# An antibody Fv against an antitoxin's toxin-binding domain

The target's only tryptophan lay in a helix within reach of both antibody chains, with further helical and loop residues completing the site. The target was an antitoxin Xre/MbcA/ParS-like toxin-binding domain-containing protein from Gammaproteobacteria. All structures and binding effects described here were predicted by computation, and none was measured.

Target sequence: MVRDDARQRLLDAATGYFGSRKMAEEWINSPHMGLEGMTPQEMLNSGPSVEQIMDLVHQLEQGDAP

Starting Fv: VH: QVQLQQSGTELVMPGASVKMSCKASGYTFKRSTMHWVKQRPGQGLEWIGSIRASTGTASHNEKFKGKATLTVDESSSTAYMQLSSLTSEDSAVYFCSRTTGFIPGLDYWGQGTSVTVSS VL: DIVLTQSPAILSVSPGERVSFSCRASQNIYIGLHWYQQRTNESPRLIIKYAEVLLSGIPSRFSGSGSGTDFTLSINSVESEDIADYYCQQEARFPLTFGGGTKLELK

Backbone model:
């Protein structure tokens, strides 16, 4: 998965989660403790595996599910 | 159902240690991080630290390094916090709470463990 | 550490009134702010994450807004069950920190 495709997948999932593309764009540039203080964009820049990316997409698509 | 069940009330002497537990059920413990939060009577909430269930890797608020030791037993889905060298400042209710995966927020909380350090 | 300043310390309202809670961060925390409700003798309850996303089961009279340093929690028509302490909490930087809280009480 190329970095631009992965970013788009995350933004699409986040847009669904937030109900807003604006909020999804803010989210991808916001630090998150689950990413050791990185932003999702910084995580993408680090060269993550496809499995890591799909785990994040899946979590966003599940929303509040346990 | 997601549930975090904490151990019971502790009345302890100054200088002692106490170890409390937080047993998780109803979700995949391994994919979560357990957080510990302190609340003194009439006071706000203070984050103590957290521990990743899969690795046992802990992060602490600097204020609580040396005071709190965080561990997990993945096989029993239980997180532990030990408080050492207790003083009256440690008298509080201590909550466990979780985060799972990437989605933030302390979404489920235990009922709290009350610790009273007597004089 | 990021300091979260909540104001006012106490909100006194009558049922049906609109109320707003303020949380101000000492530095940019983007959208990494969450809101908790704590009723007397209960554990805190997450009600809003990422400044504006309501948790399942939270009444639609609750809403959140803000990004950066200024955040607001609003209840558009207060009900007696909303009487509680409200805390903001940031997740942008270690250590996690909470605001000092705002107590919502009946007049």
């Amino acid at each position: 998965m190329v970095r631009d495709d992965a970013r788009q997948r995350l933004l699409d999932a986040a847009t669904g989660y937030f109900g807003s593309r604006k909020m999804a764009e803010e989210w991808i540039n916001s630090p998150h403790m689950g990413l050791e203080g990185m932003t999702p964009q910084e995580m993408l820049n680090s060269g993550p595996s496809v499995e890591q990316i799909m785990d994040l997409v899946h979590q966003l698509e599940q929303g509040d599910a346990p | 159902q997601v549930q975090l069940q904490q151990s019971g009330t502790e009345l302890v002497m100054p200088g002692a240690s106490v170890k409390m537990s937080c047993k998780a059920s109803g979700y995949t413990f391994k994919r979560s991080t357990m957080h510990w939060v302190k609340q003194r009577p009439g006071q706000g909430l203070e984050w103590i630290g957290s521990i990743r269930a899969s690795t046992g890797t802990a992060s602490h608020n600097e204020k609580f390094k040396g005071k709190a030791t965080l561990t997990v037993d993945e096989s029993s889905s239980t997180a532990y916090m030990q408080l050492s060298s207790l003083t009256s400042e440690d008298s509080a209710v201590y909550f466990c709470s979780r985060t799972t995966g990437f989605i933030p927020g302390l979404d489920y909380w235990g009922q709290g463990t009350s610790v009273t350090v007597s004089s | 550490d990021i300091v979260l300043t909540q104001s006012p310390a106490i909100l006194s309202v009558s049922p049906g009134e609109r109320v707003s809670f303020s949380c101000r961060a000492s530095q940019n925390i983007y959208i990494g702010l969450h809101w908790y409700q704590q009723r007397t003798n209960e554990s805190p309850r997450l009600i809003i994450k990422y400044a504006e996303v309501l948790l399942s089961g939270i009444p639609s009279r609750f809403s959140g807004s803000g990004s950066g340093t200024d955040f607001t929690l609003s209840i558009n028509s207060v009900e007696s069950e909303d009487i509680a302490d409200y805390y903001c909490q940031q997740e942008a930087r270690f250590p996690l920190t909470f605001g000092g809280g705002t107590k919502l009480e009946l007049k």

Numbering runs sequentially along each chain rather than following an antibody scheme. Binder residues are marked heavy or light, and all others belong to the target.

## Heavy CDR-H3 and light CDR-L2

Heavy Phe102Gln changed a CDR-H3 residue that rested against target Trp27, His32, Leu35 and Leu56 and hydrogen-bonded through its backbone to Gln59. The computed result was weaker binding than the starting design, which remained the current lead. The glutamine kept that backbone bond, added another to His32 and lay against Gly34 and Leu35. Heavy Ile103 and light Glu91 also gained backbone hydrogen bonds. These additions apparently could not replace an aromatic ring on a largely hydrophobic surface.

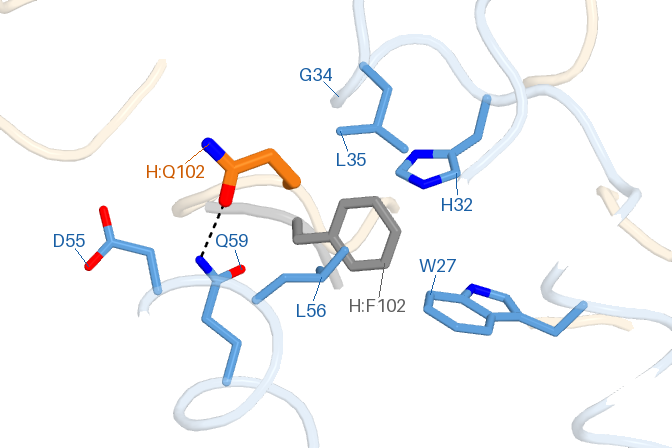
Heavy Phe102Gln, with the old side chain in gray, the new one in orange and target residues including Trp27, His32, Leu35 and Gln59 in blue. Each close-up shows one of several predicted models, with close polar atoms joined by dashes; the text counts only contacts that most of the models share.

Light Val53Arg replaced a CDR-L2 valine that touched target Tyr17 and Phe18. By prediction, this variant should bind more tightly than the current lead, and it was carried forward. The arginine lay along Tyr17, hydrogen-bonded to its side chain and backbone, and formed a salt bridge with Asp64. Its reach and charge probably outweighed the loss of the Phe18 contact and of a backbone hydrogen bond from light Ser56 to Asp64.

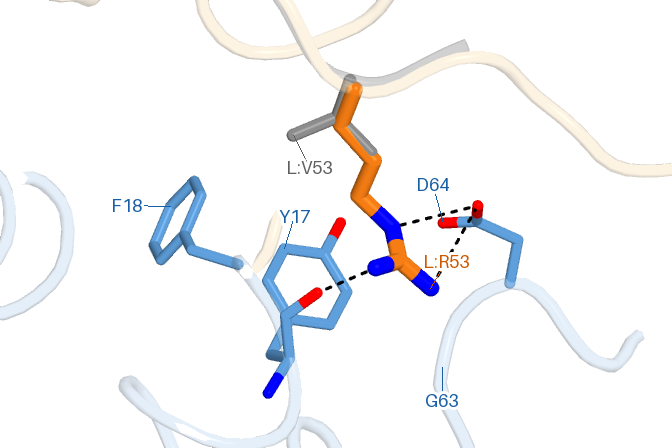
Light Val53Arg beside target Tyr17, Phe18, Gly63 and Asp64.

Light Arg53Trp exchanged that link between target Tyr17 and Asp64 for a large aromatic group. Given this mutation, the variant was expected to fall far short of the current lead in binding, and the arginine stayed. No reliable bound structure emerged, so new contacts could not be assigned. Tryptophan cannot form a salt bridge, which may have contributed.

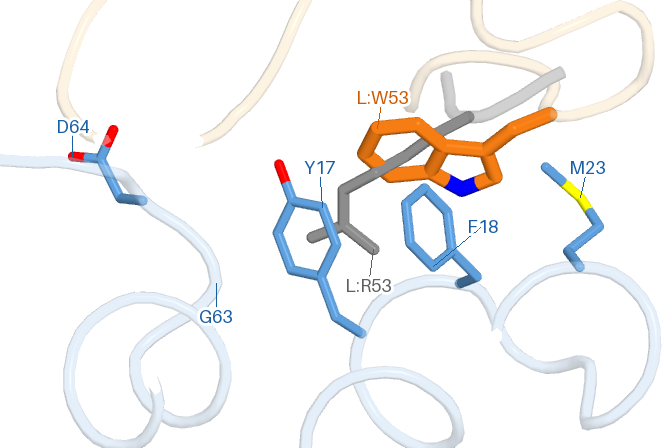
Light Arg53Trp with target Tyr17, Phe18, Met23 and Asp64.

## The Ser30 to Met33 loop and the target's C-terminus

Light Glu91Ser shortened a CDR-L3 side chain that, in the current lead, hydrogen-bonded to target His32 and the backbone of Met33. The mutant looked like an improvement in predicted binding and became the current lead. The serine only grazed Pro31 and Met33, but heavy Phe102 gained packing against Trp27, His32 and Leu60, while heavy Ile103 lost its Leu60 contact. A smaller, uncharged residue may have let the heavy-chain ring settle better.

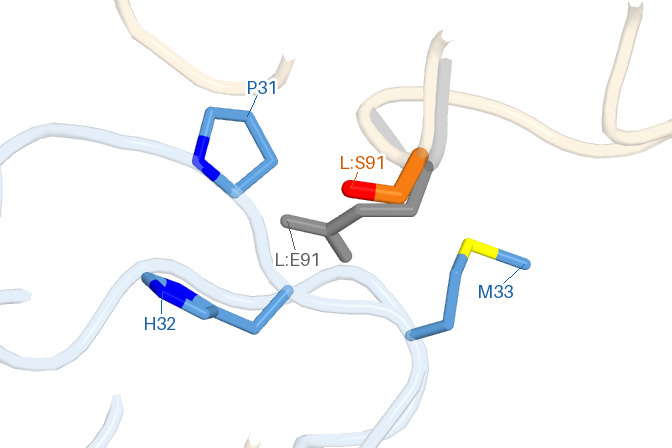
Light Glu91Ser near target Pro31, His32 and Met33.

Heavy Arg98Phe altered the base of CDR-H3, where the arginine just brushed target Pro66. Put simply, the mutation was predicted to make the binder stick less tightly, and it was dropped. The phenylalanine was no more engaged with Pro66, but contacts shifted elsewhere. Among them, heavy Thr100 gained Pro66, heavy Arg52 lost its salt bridge to Glu36, light Tyr50 lost His32, and Leu60 passed from heavy Phe102 to heavy Ile103. The arginine may therefore have helped position the loop.

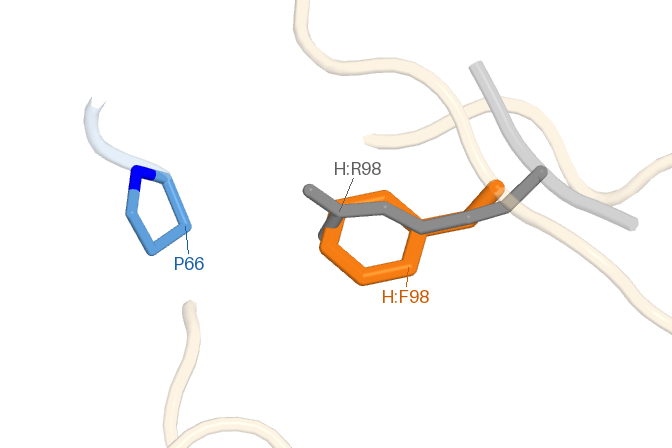
Heavy Arg98Phe and target Pro66.

Light Gly32Pro changed a CDR-L1 glycine that had no persistent contact with the target. The upshot was better modelled binding, and the proline joined light Arg53 and light Ser91 in the current lead. Its ring rested against target Ser30. Proline also restricts the backbone, so it may have steadied the loop while adding that contact.

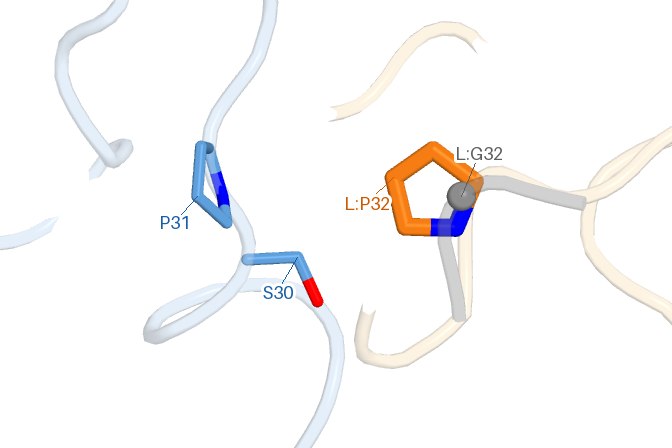
Light Gly32Pro beside target Ser30 and Pro31.

## Around Tyr17, Asp64 and Pro31

Light Arg53Gly removed the side chain that joined target Tyr17 to Asp64. Computed binding was much weaker than for the current lead, and the variant was set aside. It could not be placed on the target with confidence. A plausible reason was that glycine offered none of the arginine's side-chain packing, hydrogen bonding or charge.

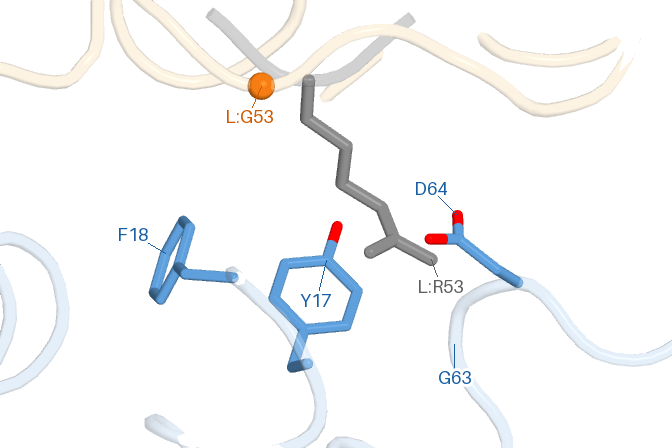
Light Arg53Gly with target Tyr17, Phe18, Gly63 and Asp64.

Heavy Asp107Asn neutralized a CDR-H3 aspartate that made no lasting target contact. The prediction was that this variant should bind far less tightly than the current lead, so the aspartate stayed. The asparagine scarcely reached target Asp64. Elsewhere, heavy Phe102 lost Leu60, heavy Pro104 lost His32, and light Tyr50 lost its hydrogen bond to Trp27. Such scattered losses from a mutation of nearly equal size suggested that the charge helped organize the binder's own loops.

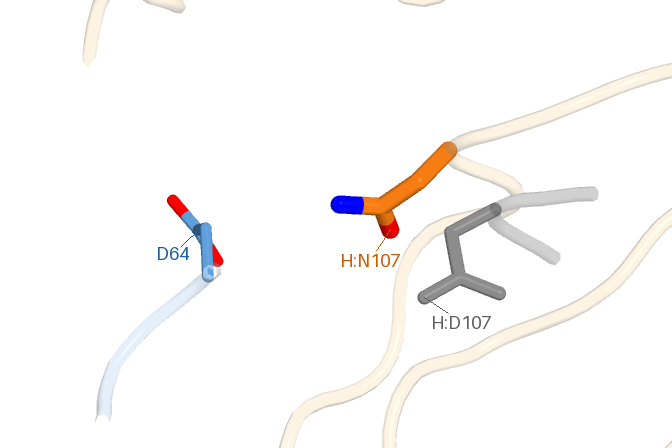
Heavy Asp107Asn and target Asp64.

Light Tyr30Asp replaced a CDR-L1 ring that lay against target Ser30 and Pro31. With this mutation, binding was expected to fall well below that of the current lead, a large loss that was not carried forward. The bound arrangement was too uncertain to interpret. Aromatic rings often stack favorably on proline, and a short, charged aspartate was probably a poor substitute.

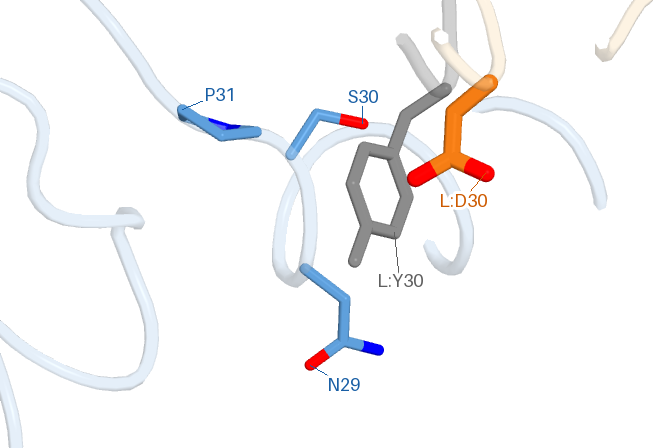
Light Tyr30Asp with target Asn29, Ser30 and Pro31.

Light Arg53Tyr put a phenol in place of the arginine bonded to target Tyr17 and Asp64. Frankly, the mutant looked like a large step backward in predicted binding, and the current lead stood. No trustworthy complex was obtained. With valine, tryptophan, glycine and tyrosine all trailing arginine, the position seemed to need a long, positively charged hydrogen-bond donor more than any particular bulk.

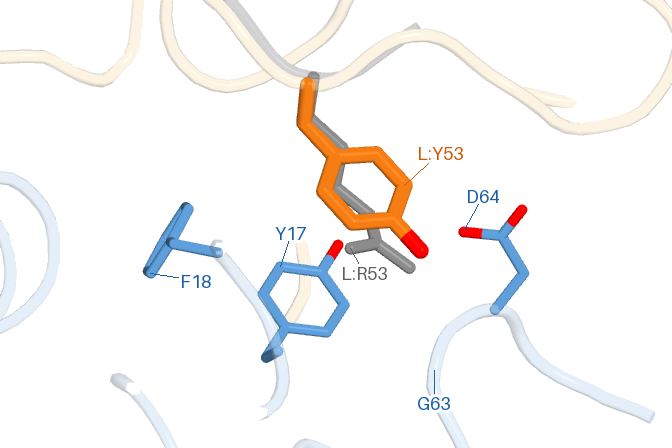
Light Arg53Tyr with target Tyr17, Phe18, Gly63 and Asp64.

## The heavy-chain loops and light CDR-L3

Heavy Tyr108Ile changed a residue at the end of CDR-H3 that made only glancing contact with target Pro66. In simple terms, the modelled binder stuck less tightly than the current lead, and the tyrosine was retained. The isoleucine had no stable target contact. So small a change in contacts did not clearly explain the result.

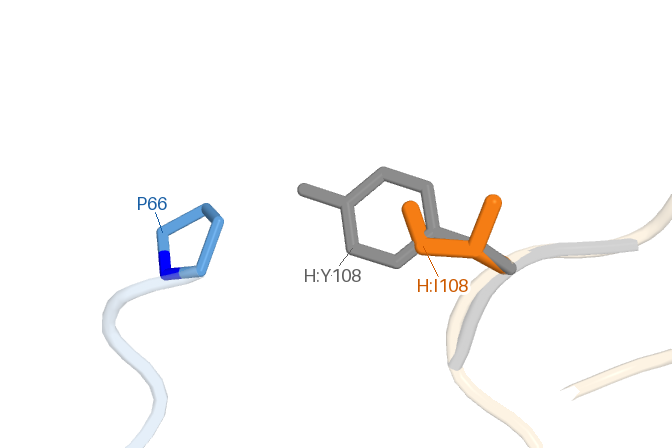
Heavy Tyr108Ile and target Pro66.

Heavy Phe102Ser removed the ring from a residue that by then touched target Trp27, His32, Gly34, Leu35, Leu56, Gln59 and Leu60. The verdict was worse predicted binding than the current lead, so the phenylalanine stayed. The serine preserved only the backbone hydrogen bond to Gln59. As with glutamine, a polar side chain seemed unable to make up for the ring's broad packing.

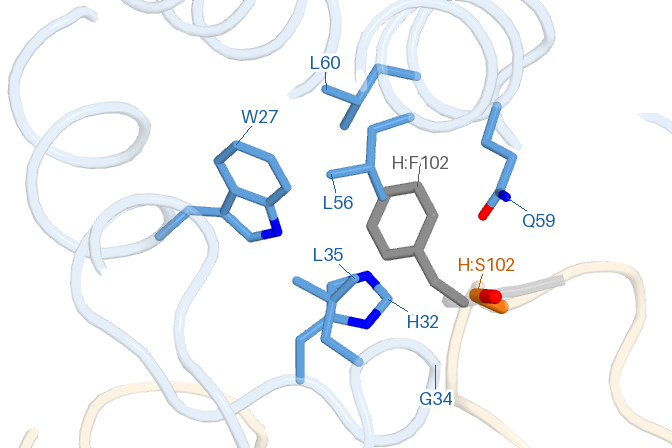
Heavy Phe102Ser among target Trp27, His32, Leu35, Leu56, Gln59 and Leu60.

Heavy Arg31His altered a CDR-H1 residue with no consistent target contact. Computed binding was essentially unaltered, and the current lead was kept. The histidine did not engage the target either, which probably explained why the exchange was tolerated.

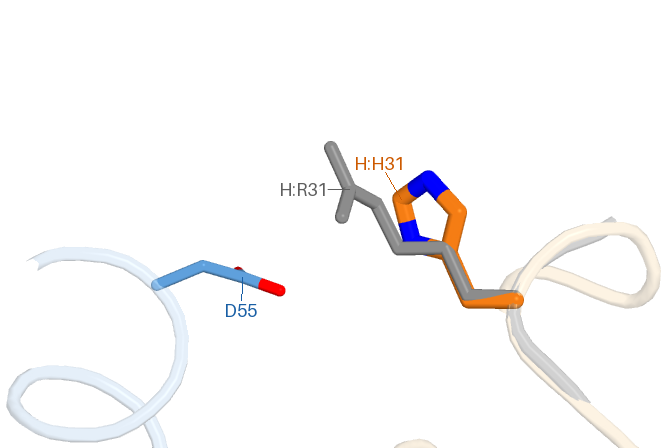
Heavy Arg31His and target Asp55.

Light Ser91Gly removed a small side chain that skimmed target Pro31, His32 and Met33. According to the prediction, this variant should bind less tightly than the current lead, and it was not adopted. The glycine made a backbone-to-backbone hydrogen bond with Met33, and light Lys49 gained packing against Asp64, so the contacts did not account for the loss. Serine may have been a compromise, less bulky than glutamate and less flexible than glycine.

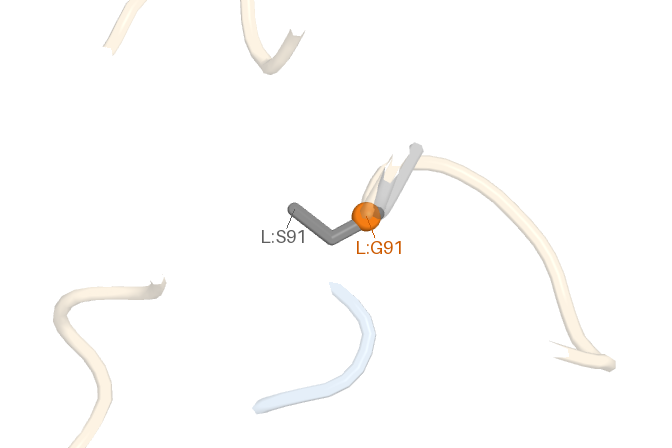
Light Ser91Gly, with no target residue near enough to be drawn.

Heavy Gly101Leu added a side chain at a CDR-H3 position that only lightly met target Gln59. Given this mutation, the variant was expected to roughly equal the current lead in binding, and the glycine stayed. The leucine merely brushed Gly34 and Gln59. Heavy Arg31 gained a salt bridge to Asp55, while heavy Arg52 and heavy Thr100 gained hydrogen bonds to the Gly34 backbone and Gln59, respectively. However, heavy Phe102 lost Gly34 and Leu60, and light Ser67 lost its hydrogen bond to Glu26. The gains and losses may have cancelled.

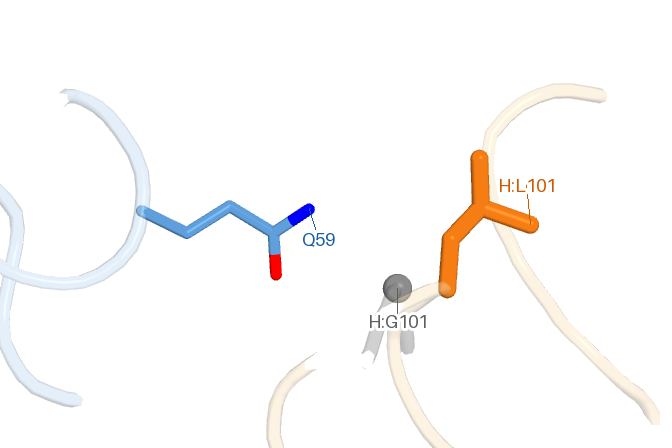
Heavy Gly101Leu and target Gln59.

## The whole interface

The best design carried light Gly32Pro, light Val53Arg and light Glu91Ser, with the heavy chain unchanged. It was predicted to bind far better than the starting Fv, and its interface was modelled with confidence.

Final Fv: VH: QVQLQQSGTELVMPGASVKMSCKASGYTFKRSTMHWVKQRPGQGLEWIGSIRASTGTASHNEKFKGKATLTVDESSSTAYMQLSSLTSEDSAVYFCSRTTGFIPGLDYWGQGTSVTVSS VL: DIVLTQSPAILSVSPGERVSFSCRASQNIYIPLHWYQQRTNESPRLIIKYAERLLSGIPSRFSGSGSGTDFTLSINSVESEDIADYYCQQSARFPLTFGGGTKLELK

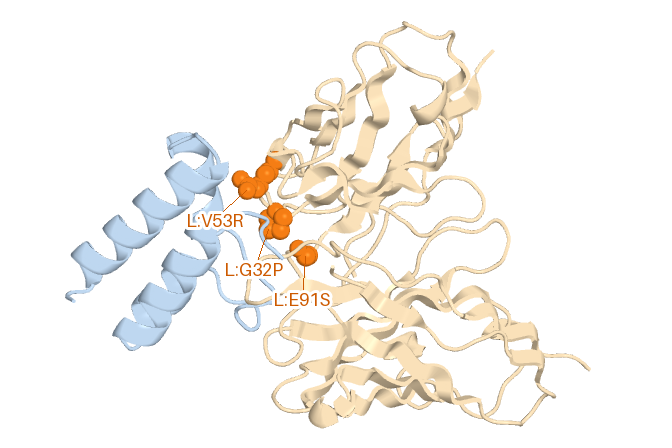
The final complex, with the target in pale blue, the binder in pale orange and side chains that differ from the start as orange spheres.

The predictions favored an aromatic ring at heavy position 102, covering the patch around target Trp27, His32 and the nearby leucines, and an arginine at light position 53, spanning Tyr17 and Asp64. Along the target's Ser30 to Met33 loop, they favored tyrosine at light 30, proline at light 32 and a small, neutral serine at light 91. Light Ile31 and light Tyr50 also covered Phe18 and Trp27, light Phe94 and light Leu96 met Met33, and light Lys49 paired with Asp64, although no variant tested those positions.

The changes to avoid, by prediction, were polar replacements for heavy Phe102, uncharged replacements for light Arg53, aspartate at light 30, and glutamate or glycine at light 91. The predictions also favored preserving heavy Arg98, heavy Tyr108 and especially heavy Asp107, which hardly touched the target but may have supported the base of CDR-H3.